# Mutating a nanobody at its interface with SUFU

The target is a protein annotated as Suppressor of fused (SUFU) from Butyrivibrio, possibly a single domain of it. The binder is a 121-residue nanobody.

Target sequence: MRNIIVNNGNIDLSFFENFDGVEDKLSFKLIGIKDNLEYLEDIPYRKFEDLAMVPICMVRNAEIGEGHITIKDSHLDLWGITCDRLWENLIENAAKISRIKMVSMSDFLGEEYINDSEVLQNIIIVSNKEQNYGAGAILYPGVLEKISDKYGKNLYVLPASVHEVLVLPERGDENEAEMLESIVRQVNAGVLSREEFLSDKIYYYEKSAGNLAVCE

Starting nanobody: QVQLQESGGGLVQPGGSLRLSCAASGFTFSRYAMSWVRQAPGEGREWVSSILFAGFLKWYADSVKGRFTIARDNVKNTLYLLMDSLKSDDTAVYYCAKRDLSSKNGEYDYWGQGTQVTVSS

Backbone model:
């Protein structure tokens, strides 16, 4: 059926009927696995440590702005494709269509940042323009490598929420990782809604290996 | 459509405490950094404190560090400022302000109407 645009202001989603119409809109969001097991049961997600990379189709329309459709196993059946085919170029496409924002804390706060703790001076906020599920950008090719190259340092990645992460160049102070992990746990316990929570873990990017993993 | 409504101000003696609240609506509160800014009579606006989206990081002006605590509740869409050990110098109108990642040089997108804090000596 040709996509008949519904004249009552409904959004035309006929492109979603075939994988050809979806492929260039593919992206992913990050969520925690442990607290989302039931939700993930019918999703062809990929695992990264304690996190799930949930495949999504980006939708932008003048009426709704920017949103997404979560891709389910039933959609793969509809399109007649495998999970491997879905993920073949998905991450590269996500990076290509992304509206990534990487902002140093000093640029963001300006004069307010003058009196902060020395430990937190070189923080980079990583998100997207919409500040919506932007934490996934740390898995885009080259993002952490670029930050690590700028500072000549390994990096800690702190999961502030599903929407953004904080990236800090390693200082090498004794108990640095333990202190950062404690801060993340305090924030998660005191501030975040259940839907915003990403992880209690921190992650470490090793410059020499180009590898990101849970810190311990 | 963006609305920021401060409350909780009042008259207090030196050494006293107050808790300011800012009710936010018209935007997705949890996606934005928030700040408290104050303005004393005849002076320009002075930054007091800021808190990031998830509340992970909090910053304070030197003049209030150790005495004030900023907090947010992203479920209730509310920003707070707990003020302890108040001094006469803290007398001002206190504003809640919203900040966007696209903002430059500490600019704020929207401001509330303010709530008066008076510390009588």
């Amino acid at each position: 059926m040709r996509n008949i645009i519904v004249n009552n202001g409904n959004i035309d989603l006929s492109f979603f009927e075939n994988f050809d119409g979806v492929e260039d809109k593919l992206s992913f969001k990050l969520i925690g696995i442990k607290d989302n097991l039931e939700y993930l049961e019918d999703i062809p997600y990929r695992k990264f440590e304690d996190l799930a990379m949930v495949p999504i189709c980006m939708v932008r329309n003048a009426e709704i702005g920017e949103g997404h459709i979560t891709i389910k196993d039933s959609h793969l059946d509809l399109w007649g494709i495998t999970c491997d085919r879905l993920w073949e170029n998905l991450i590269e496409n996500a990076a290509k269509i992304s509206r990534i924002k990487m902002v140093s804390m000093s640029d963001f706060l300006g004069e307010e940042y003058i009196n902060d703790s020395e430990v937190l001076q070189n923080i980079i906020i990583v998100s997207n323009k919409e500040q919506n599920y932007g934490a996934g950008a740390i898995l885009y090719p080259g993002v952490l490598e670029k930050i690590s190259d700028k500072y000549g340092k390994n990096l800690y990645v702190l999961p502030a929420s599903v929407h953004e992460v904080l990236v800090l160049p390693e200082r090498g102070d004794e108990n640095e990782a333990e202190m950062l992990e404690s801060i993340v746990r305090q924030v998660n316990a005191g501030v975040l809604s259940r839907e915003e929570f990403l992880s209690d873990k921190i992650y470490y990017y090793e410059k020499s290996a180009g590898n990101l993993a849970v810190c311990e | 459509q963006v609305q920021l409504q401060e409350s909780g101000g009042g008259l207090v003696q030196p050494g006293g405490s107050l808790r300011l609240s800012c009710a936010a609506s018209g935007f997705t509160f949890s996606r934005y950094a928030m700040s408290w800014v104050r303005q004393a009579p005849g002076e320009g606006r002075e930054w007091v404190s800021s808190i990031l989206f998830a509340g992970f990081l909090k910053w304070y002006a030197d003049s209030v560090k150790g005495r004030f605590t900023i907090a947010r509740d992203n479920v209730k869409n509310t920003l707070y400022l707990l003020m302890d050990s108040l001094k006469s110098d803290d007398t001002a109108v206190y504003y809640c302000a919203k900040r966007d990642l696209s903002s430059k040089n500490g600019e704020y997108d929207y401001w509330g109407q303010g709530t008066q804090v008076t510390v009588s000596s």

The site combines hydrophobic target residues, including Phe108, Ile125, Leu166 and Val187, with polar ones such as Gln131, Asn132 and Glu196. All three binding loops of the nanobody, CDR1 to CDR3, reach it.

All structures and binding changes described here are computational predictions, not experimental observations. Each trial mutates the working design, meaning the best nanobody so far. Numbering is sequential along each chain and follows no antibody scheme.

## Trial 1: Serine in place of Gly55, lysine in place of Arg99

Gly55 in CDR2 grazes target Val187 and Val191. Arg99 in CDR3 rests against target Phe108 and hydrogen-bonds to its backbone. In the prediction, the pair seems not to matter for binding, and the working design stands.

Lysine preserves both interactions, so it may be an adequate substitute, while serine makes little contact. Elsewhere, binder Asn105 gains contacts and binder Phe56 loses some.

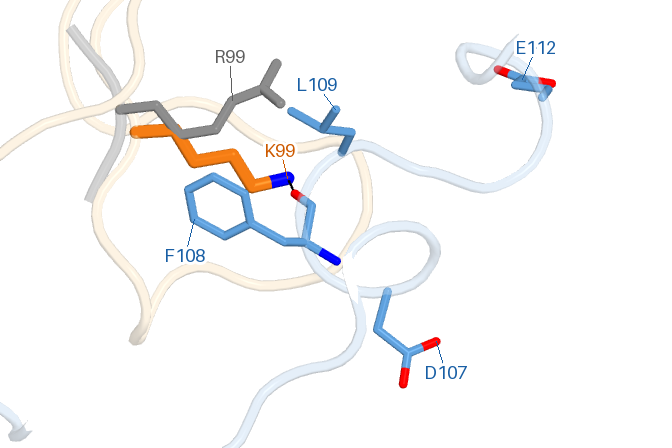
Lysine (orange) in place of Arg99 (gray), with target Asp107, Phe108, Leu109 and Glu112 in blue. In every panel, a dashed line is a polar contact in that particular model; the description keeps to bonds found in a majority of the models.

## Trial 2: Phenylalanine in place of Leu57

Leu57 in CDR2 lies against target Ile123. As far as predicted binding goes, the mutation is neutral, and leucine stays.

The ring reaches target Leu120 and Leu166 as well as Ile123, but the wider contact brings no evident advantage.

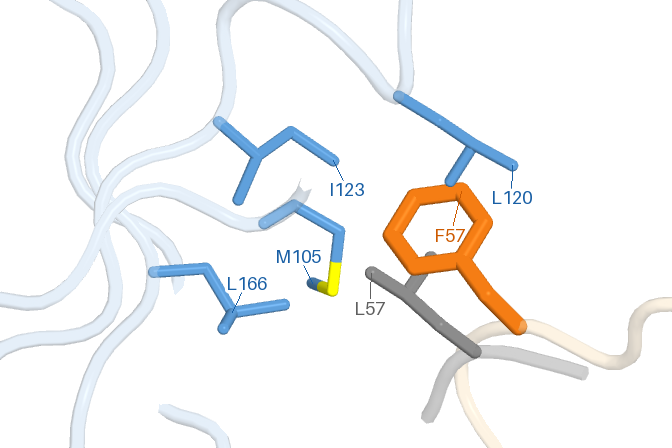
Phenylalanine in place of Leu57, with target Leu120, Ile123 and Leu166.

## Trial 3: Alanine in place of Phe53, arginine in place of Asn105

Phe53 in CDR2 contacts target Phe108, Ile125 and Glu164, while Asn105 in CDR3 only brushes target Asp107. With both mutations in the binder, predicted affinity rises sharply, and both enter the working design.

Alanine scarcely reaches Glu164, and arginine lies against target Gly110. Removing a bulky ring from beside a carboxylate may relieve crowding, but neither mutation can be credited alone.

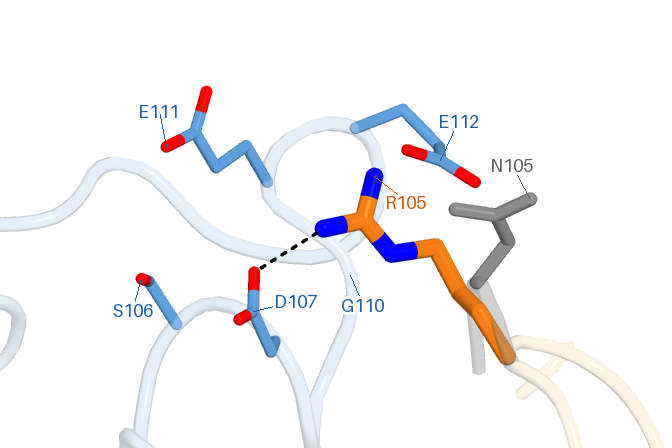
Arginine in place of Asn105, with target Asp107, Gly110 and Glu112.

## Trial 4: Leucine in place of Gly55, tyrosine in place of Arg105

Gly55 lightly touches target Val187 and Val191, and Arg105 meets target Gly110. The model predicts impaired binding, so neither mutation is kept.

Leucine contacts target Leu158, Ala160, Leu166, Val184 and Val187, and tyrosine hydrogen-bonds to target Glu112. Binder Phe56 already covers much of that hydrophobic patch, so leucine may overfill it.

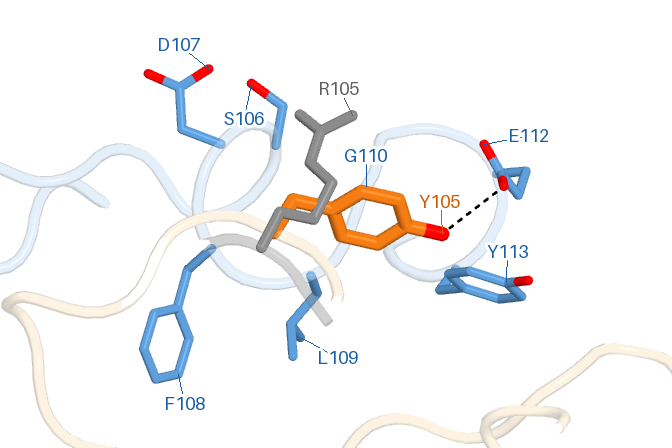
Tyrosine in place of Arg105, with target Leu109, Gly110 and Glu112.

## Trial 5: Phenylalanine in place of Ala54

Ala54 in CDR2 sits against target Ala160. The variant is predicted to bind far less avidly than the working design and is set aside.

The ring adds target Glu164, Leu166 and Val187, but binder Ser30, Leu57 and Arg72 each lose a contact. A large side chain here probably props the surfaces apart.

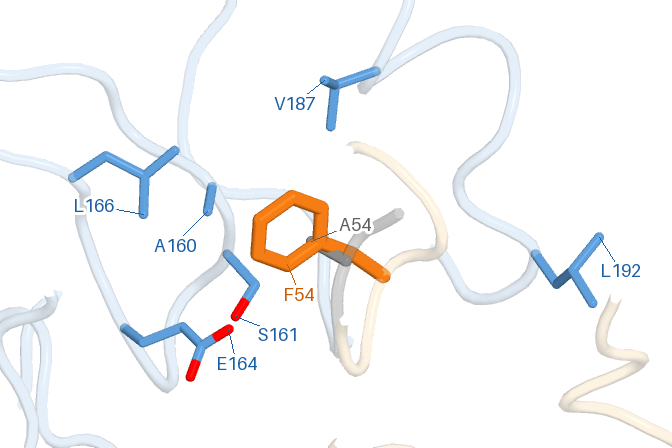
Phenylalanine in place of Ala54, with target Ala160, Glu164, Leu166 and Val187.

## Trial 6: Glutamine in place of Ala54, methionine in place of Leu101

Ala54 touches target Ala160, and Leu101 in CDR3 nestles against target Phe108, Ile125 and Gln131. The pair seems to hurt modelled binding and is dropped.

Glutamine extends to target Ser161. Methionine gains target Lys101, Val103 and Ser127 but leaves Phe108. Binder Ser30, Leu57 and Arg72 lose the same contacts as in trial 5, again suggesting too much bulk at position 54, although methionine may contribute.

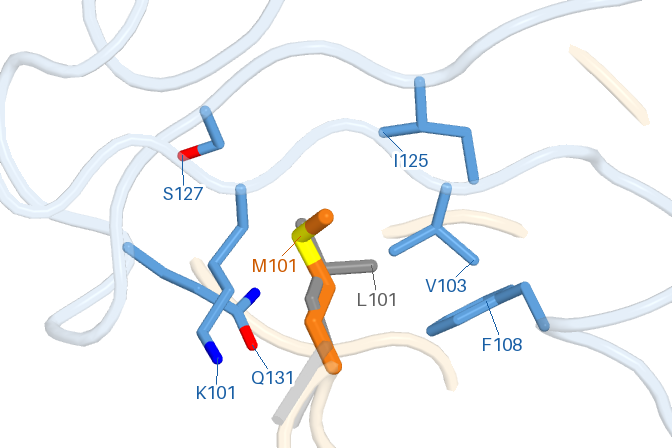
Methionine in place of Leu101, with target Val103, Phe108, Ile125 and Gln131.

## Trial 7: Phenylalanine in place of both Ala53 and Ser102

Ala53 skims target Glu164, and Ser102 in CDR3 hardly reaches target Lys101. For predicted binding, the combination is strongly detrimental, and the working design is unchanged.

The restored Phe53 meets target Ile125 and Glu164, while Phe102 meets target Lys101 and Val103. Together with trial 3, this suggests that position 53 is better small, though neither trial isolates it.

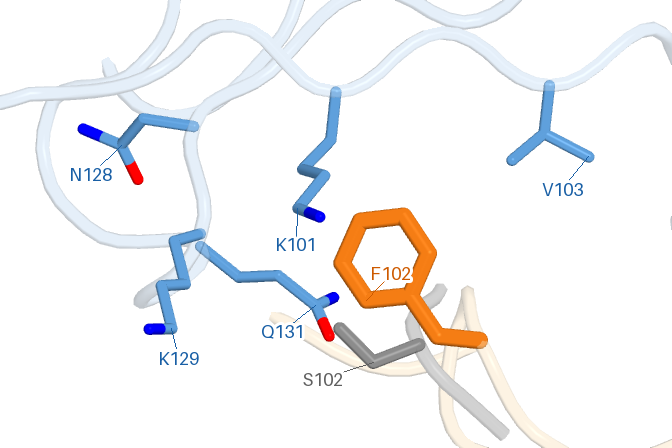
Phenylalanine in place of Ser102, with target Lys101 and Val103.

## Trial 8: Isoleucine in place of Leu57, asparagine in place of Asp100

Leu57 now contacts target Ile123 and Leu166, and Asp100 in CDR3 grazes target Phe108 and Gln131. When both mutations go into the binder, computed affinity rises, and both are carried forward.

Isoleucine adds target Met105 and Leu120, while asparagine remains peripheral. The beta-branched side chain may fit this hydrophobic patch better, but removing the charge at position 100 could also matter.

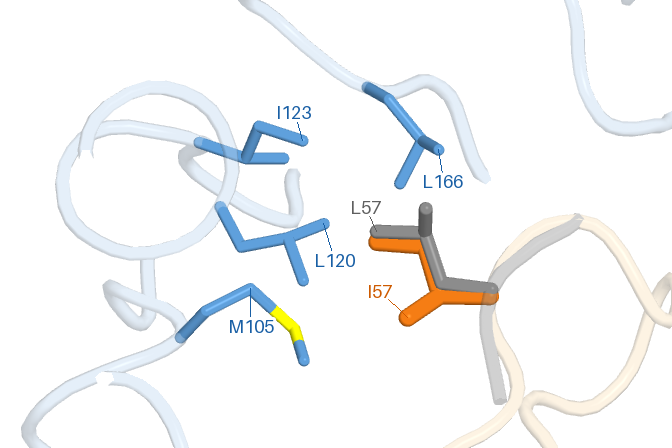
Isoleucine in place of Leu57, with target Met105, Leu120, Ile123 and Leu166.

## Trial 9: Glycine in place of Arg105

Arg105 lies across target Leu109, Gly110 and Tyr113. The model predicts improved binding, and glycine joins the working design.

Its backbone hydrogen-bonds to the backbones of target Phe108, Leu109 and Glu111. Target Glu112 also gains hydrogen bonds from binder Ser35 and Ser50 and settles against binder Trp47. Removing the side chain probably lets the two main chains approach closely enough to pair.

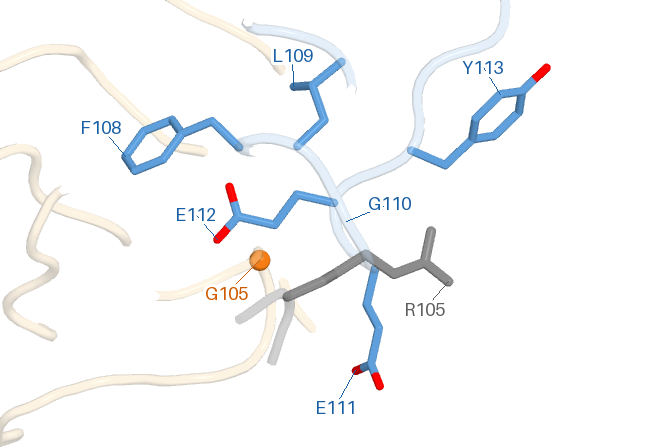
Glycine in place of Arg105, with target Phe108, Leu109, Glu111 and Glu112.

## Trial 10: Lysine in place of Arg31

Arg31 in CDR1 contacts target Gln131, Asn132 and His163, hydrogen-bonding to Asn132 and, through its backbone, to Gln131. The variant is expected to bind less avidly than the working design, so arginine stays.

Lysine keeps all these interactions. Elsewhere, binder Asn74 leaves target Glu196, and binder Tyr108 gains packing with target Glu112. The contacts do not clearly explain the decline.

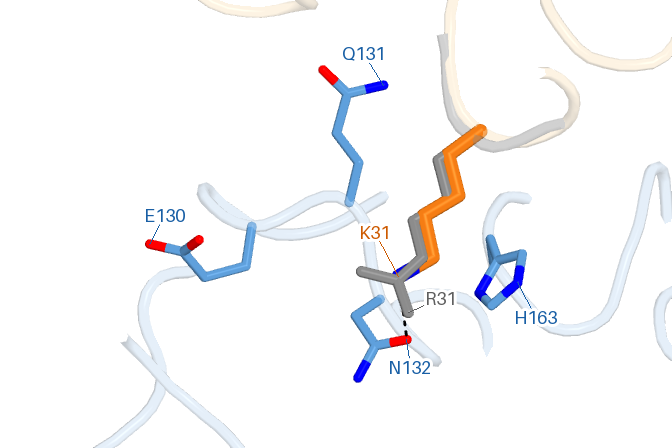
Lysine in place of Arg31, with target Gln131, Asn132 and His163.

## Trial 11: Leucine in place of Arg31, serine in place of Gly105

Arg31 hydrogen-bonds to target Gln131 and Asn132, and Gly105 pairs with the target backbone. In the model, these mutations seem to hurt binding severely, and both are discarded.

Leucine cannot form the side-chain bond to Asn132. Serine bonds only to target Leu109, and binder Ser35 releases target Glu112. Lost polar interactions at either position could account for the result.

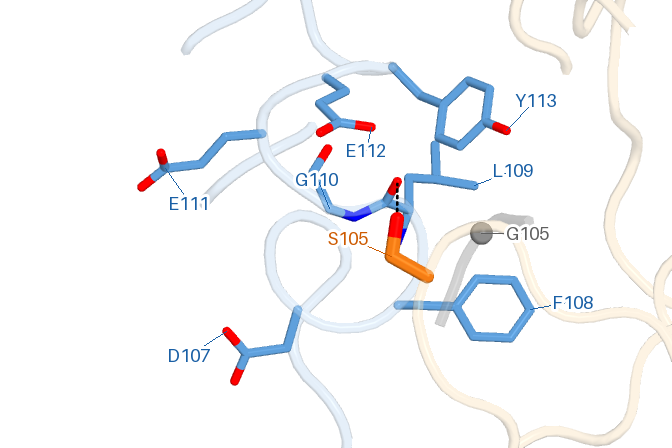
Serine in place of Gly105, with target Phe108, Leu109 and Glu112.

## Trial 12: Glutamate in place of Ser102, tyrosine in place of Gly105

Ser102 brushes target Lys101, while Gly105 bonds to target Phe108, Leu109 and Glu111. As far as computed binding goes, the pair is detrimental and is not adopted.

Glutamate forms a salt bridge with Lys101, and tyrosine hydrogen-bonds to target Tyr113. These gains are probably outweighed by losing the backbone pairing and the contacts with target Glu112 gained in trial 9.

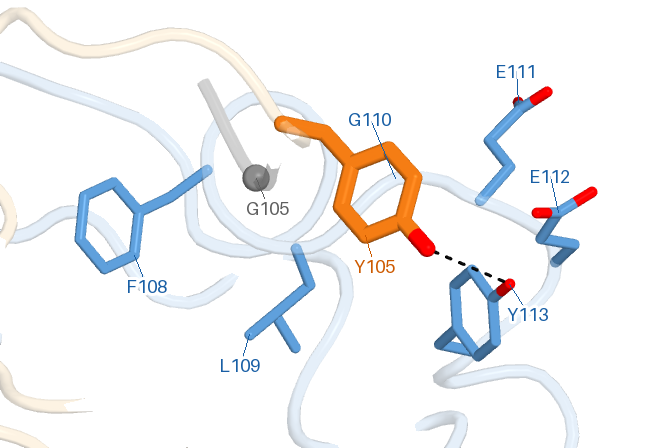
Tyrosine in place of Gly105, with target Leu109, Glu112 and Tyr113.

## Trial 13: Isoleucine in place of Leu52, leucine in place of Gly105

Leu52 in CDR2 touches target Met105, Phe108 and Ile125, and Gly105 lies along the target backbone. With both mutations, predicted affinity falls steeply, and the working design stands.

Isoleucine trades those partners for target Leu166. Leu105 contacts target Leu109 and Tyr113, but the backbone pairing disappears, as do the serine bonds to target Glu112. Both changes may contribute.

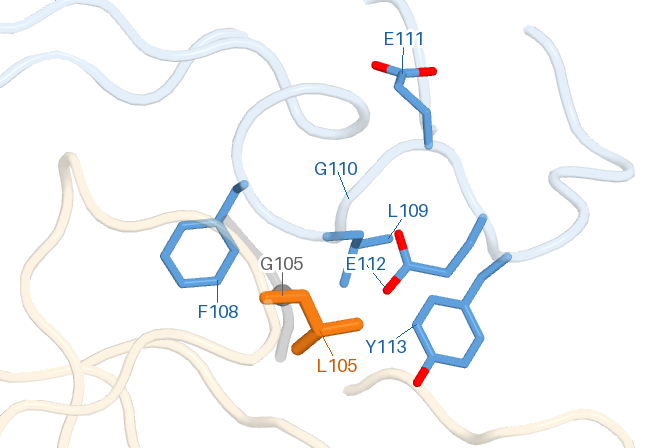
Leucine in place of Gly105, with target Leu109, Glu112 and Tyr113.

## Trial 14: Phenylalanine in place of Ile57

Ile57 contacts target Met105, Leu120, Ile123 and Leu166. The calculation indicates impaired binding, so isoleucine remains.

The ring retains only Ile123 and Leu166, and target Glu112 loses its bonds to binder Ser35 and Ser50. Phenylalanine matches leucine in trial 2, but in this setting it appears to fit less well than isoleucine.

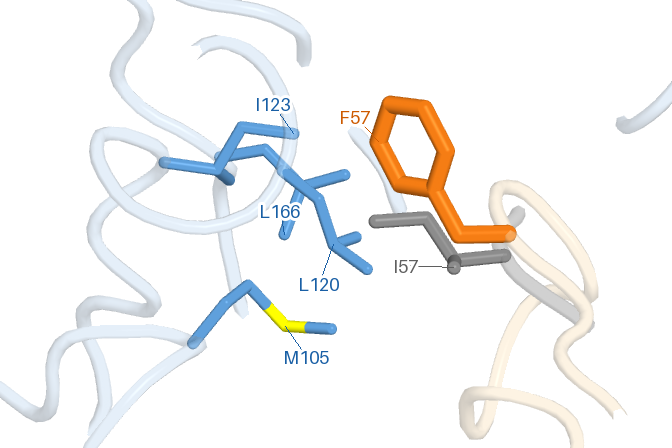
Phenylalanine in place of Ile57, with target Met105, Leu120, Ile123 and Leu166.

## Trial 15: Tyrosine in place of Leu101

Leu101 rests on target Phe108, Ile125 and Gln131. The variant is predicted to bind much less avidly than the working design and is not kept.

Tyrosine retains those partners and hydrogen-bonds to target Glu164. However, binder Ser35 loses its bond to target Glu112, and binder Gly105 its bond to target Glu111. The larger ring may shift CDR3, at a cost the new bond cannot repay.

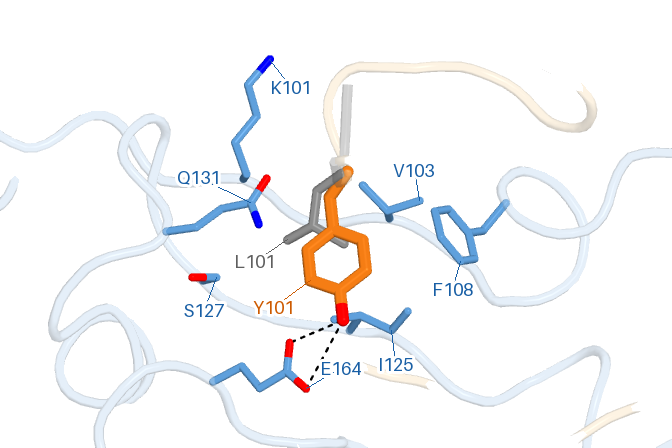
Tyrosine in place of Leu101, with target Phe108, Ile125, Gln131 and Glu164.

## Trial 16: Serine in place of Arg99, arginine in place of Gly105

Arg99 holds target Phe108 and now forms a salt bridge with target Glu112, while Gly105 pairs with the neighboring target backbone. The mutations seem to hurt predicted binding greatly, and neither is retained.

Serine scarcely reaches Phe108. Arg105 makes its own salt bridge to Glu112, but the backbone pairing and the bonds from binder Ser35 and Ser50 are lost. Relocating the charge apparently cannot replace that network.

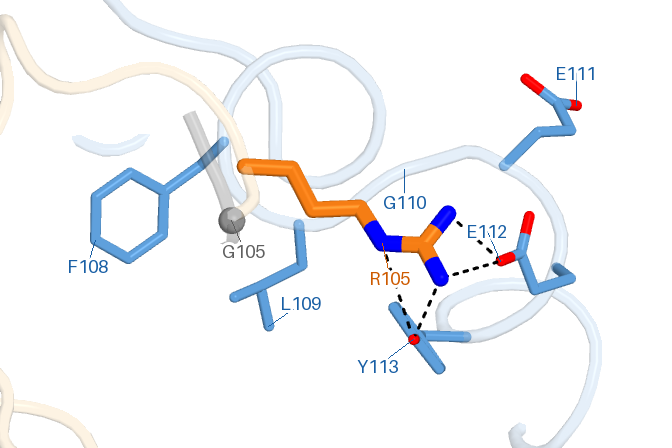
Arginine in place of Gly105, with target Leu109, Gly110 and Glu112.

## The design with Ala53, Ile57, Asn100 and Gly105

The best design overall comes from trial 9 and is predicted to bind far better than the start. It has alanine in place of Phe53, isoleucine in place of Leu57, asparagine in place of Asp100 and glycine in place of Asn105.

Final sequence: QVQLQESGGGLVQPGGSLRLSCAASGFTFSRYAMSWVRQAPGEGREWVSSILAAGFIKWYADSVKGRFTIARDNVKNTLYLLMDSLKSDDTAVYYCAKRNLSSKGGEYDYWGQGTQVTVSS

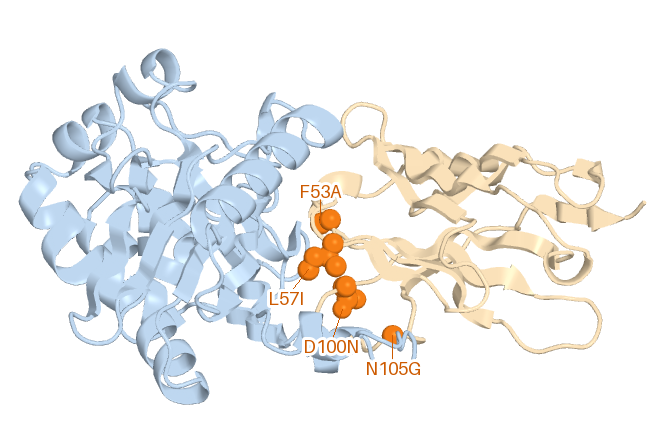
The final complex, with the target pale blue, the binder pale orange and side chains that differ from the start as orange spheres.

## What this target wants from a binder

The predictions favor a closely fitted hydrophobic center. Binder Leu52, Trp59 and Leu101 surround target Phe108, binder Phe56 covers the patch around target Val184, and binder Ile57 reaches target Met105 and Leu120. Aliphatic side chains fare best at binder positions 57 and 101, and alanine at 54 and probably 53.

Around this center, they favor specific polar interactions. Binder Arg31 engages target Gln131 and Asn132, and even lysine is a poorer substitute. Glycine at binder position 105 permits backbone pairing, while binder Ser35, Trp47, Ser50 and Arg99 hold target Glu112.

The changes to avoid, on these predictions, are added bulk at binder positions 53 to 55, aromatic rings at 57 or 101, and side chains at 105, although several of these are tested only in pairs. Extra contacts from a larger residue seldom pay when its neighbors lose theirs.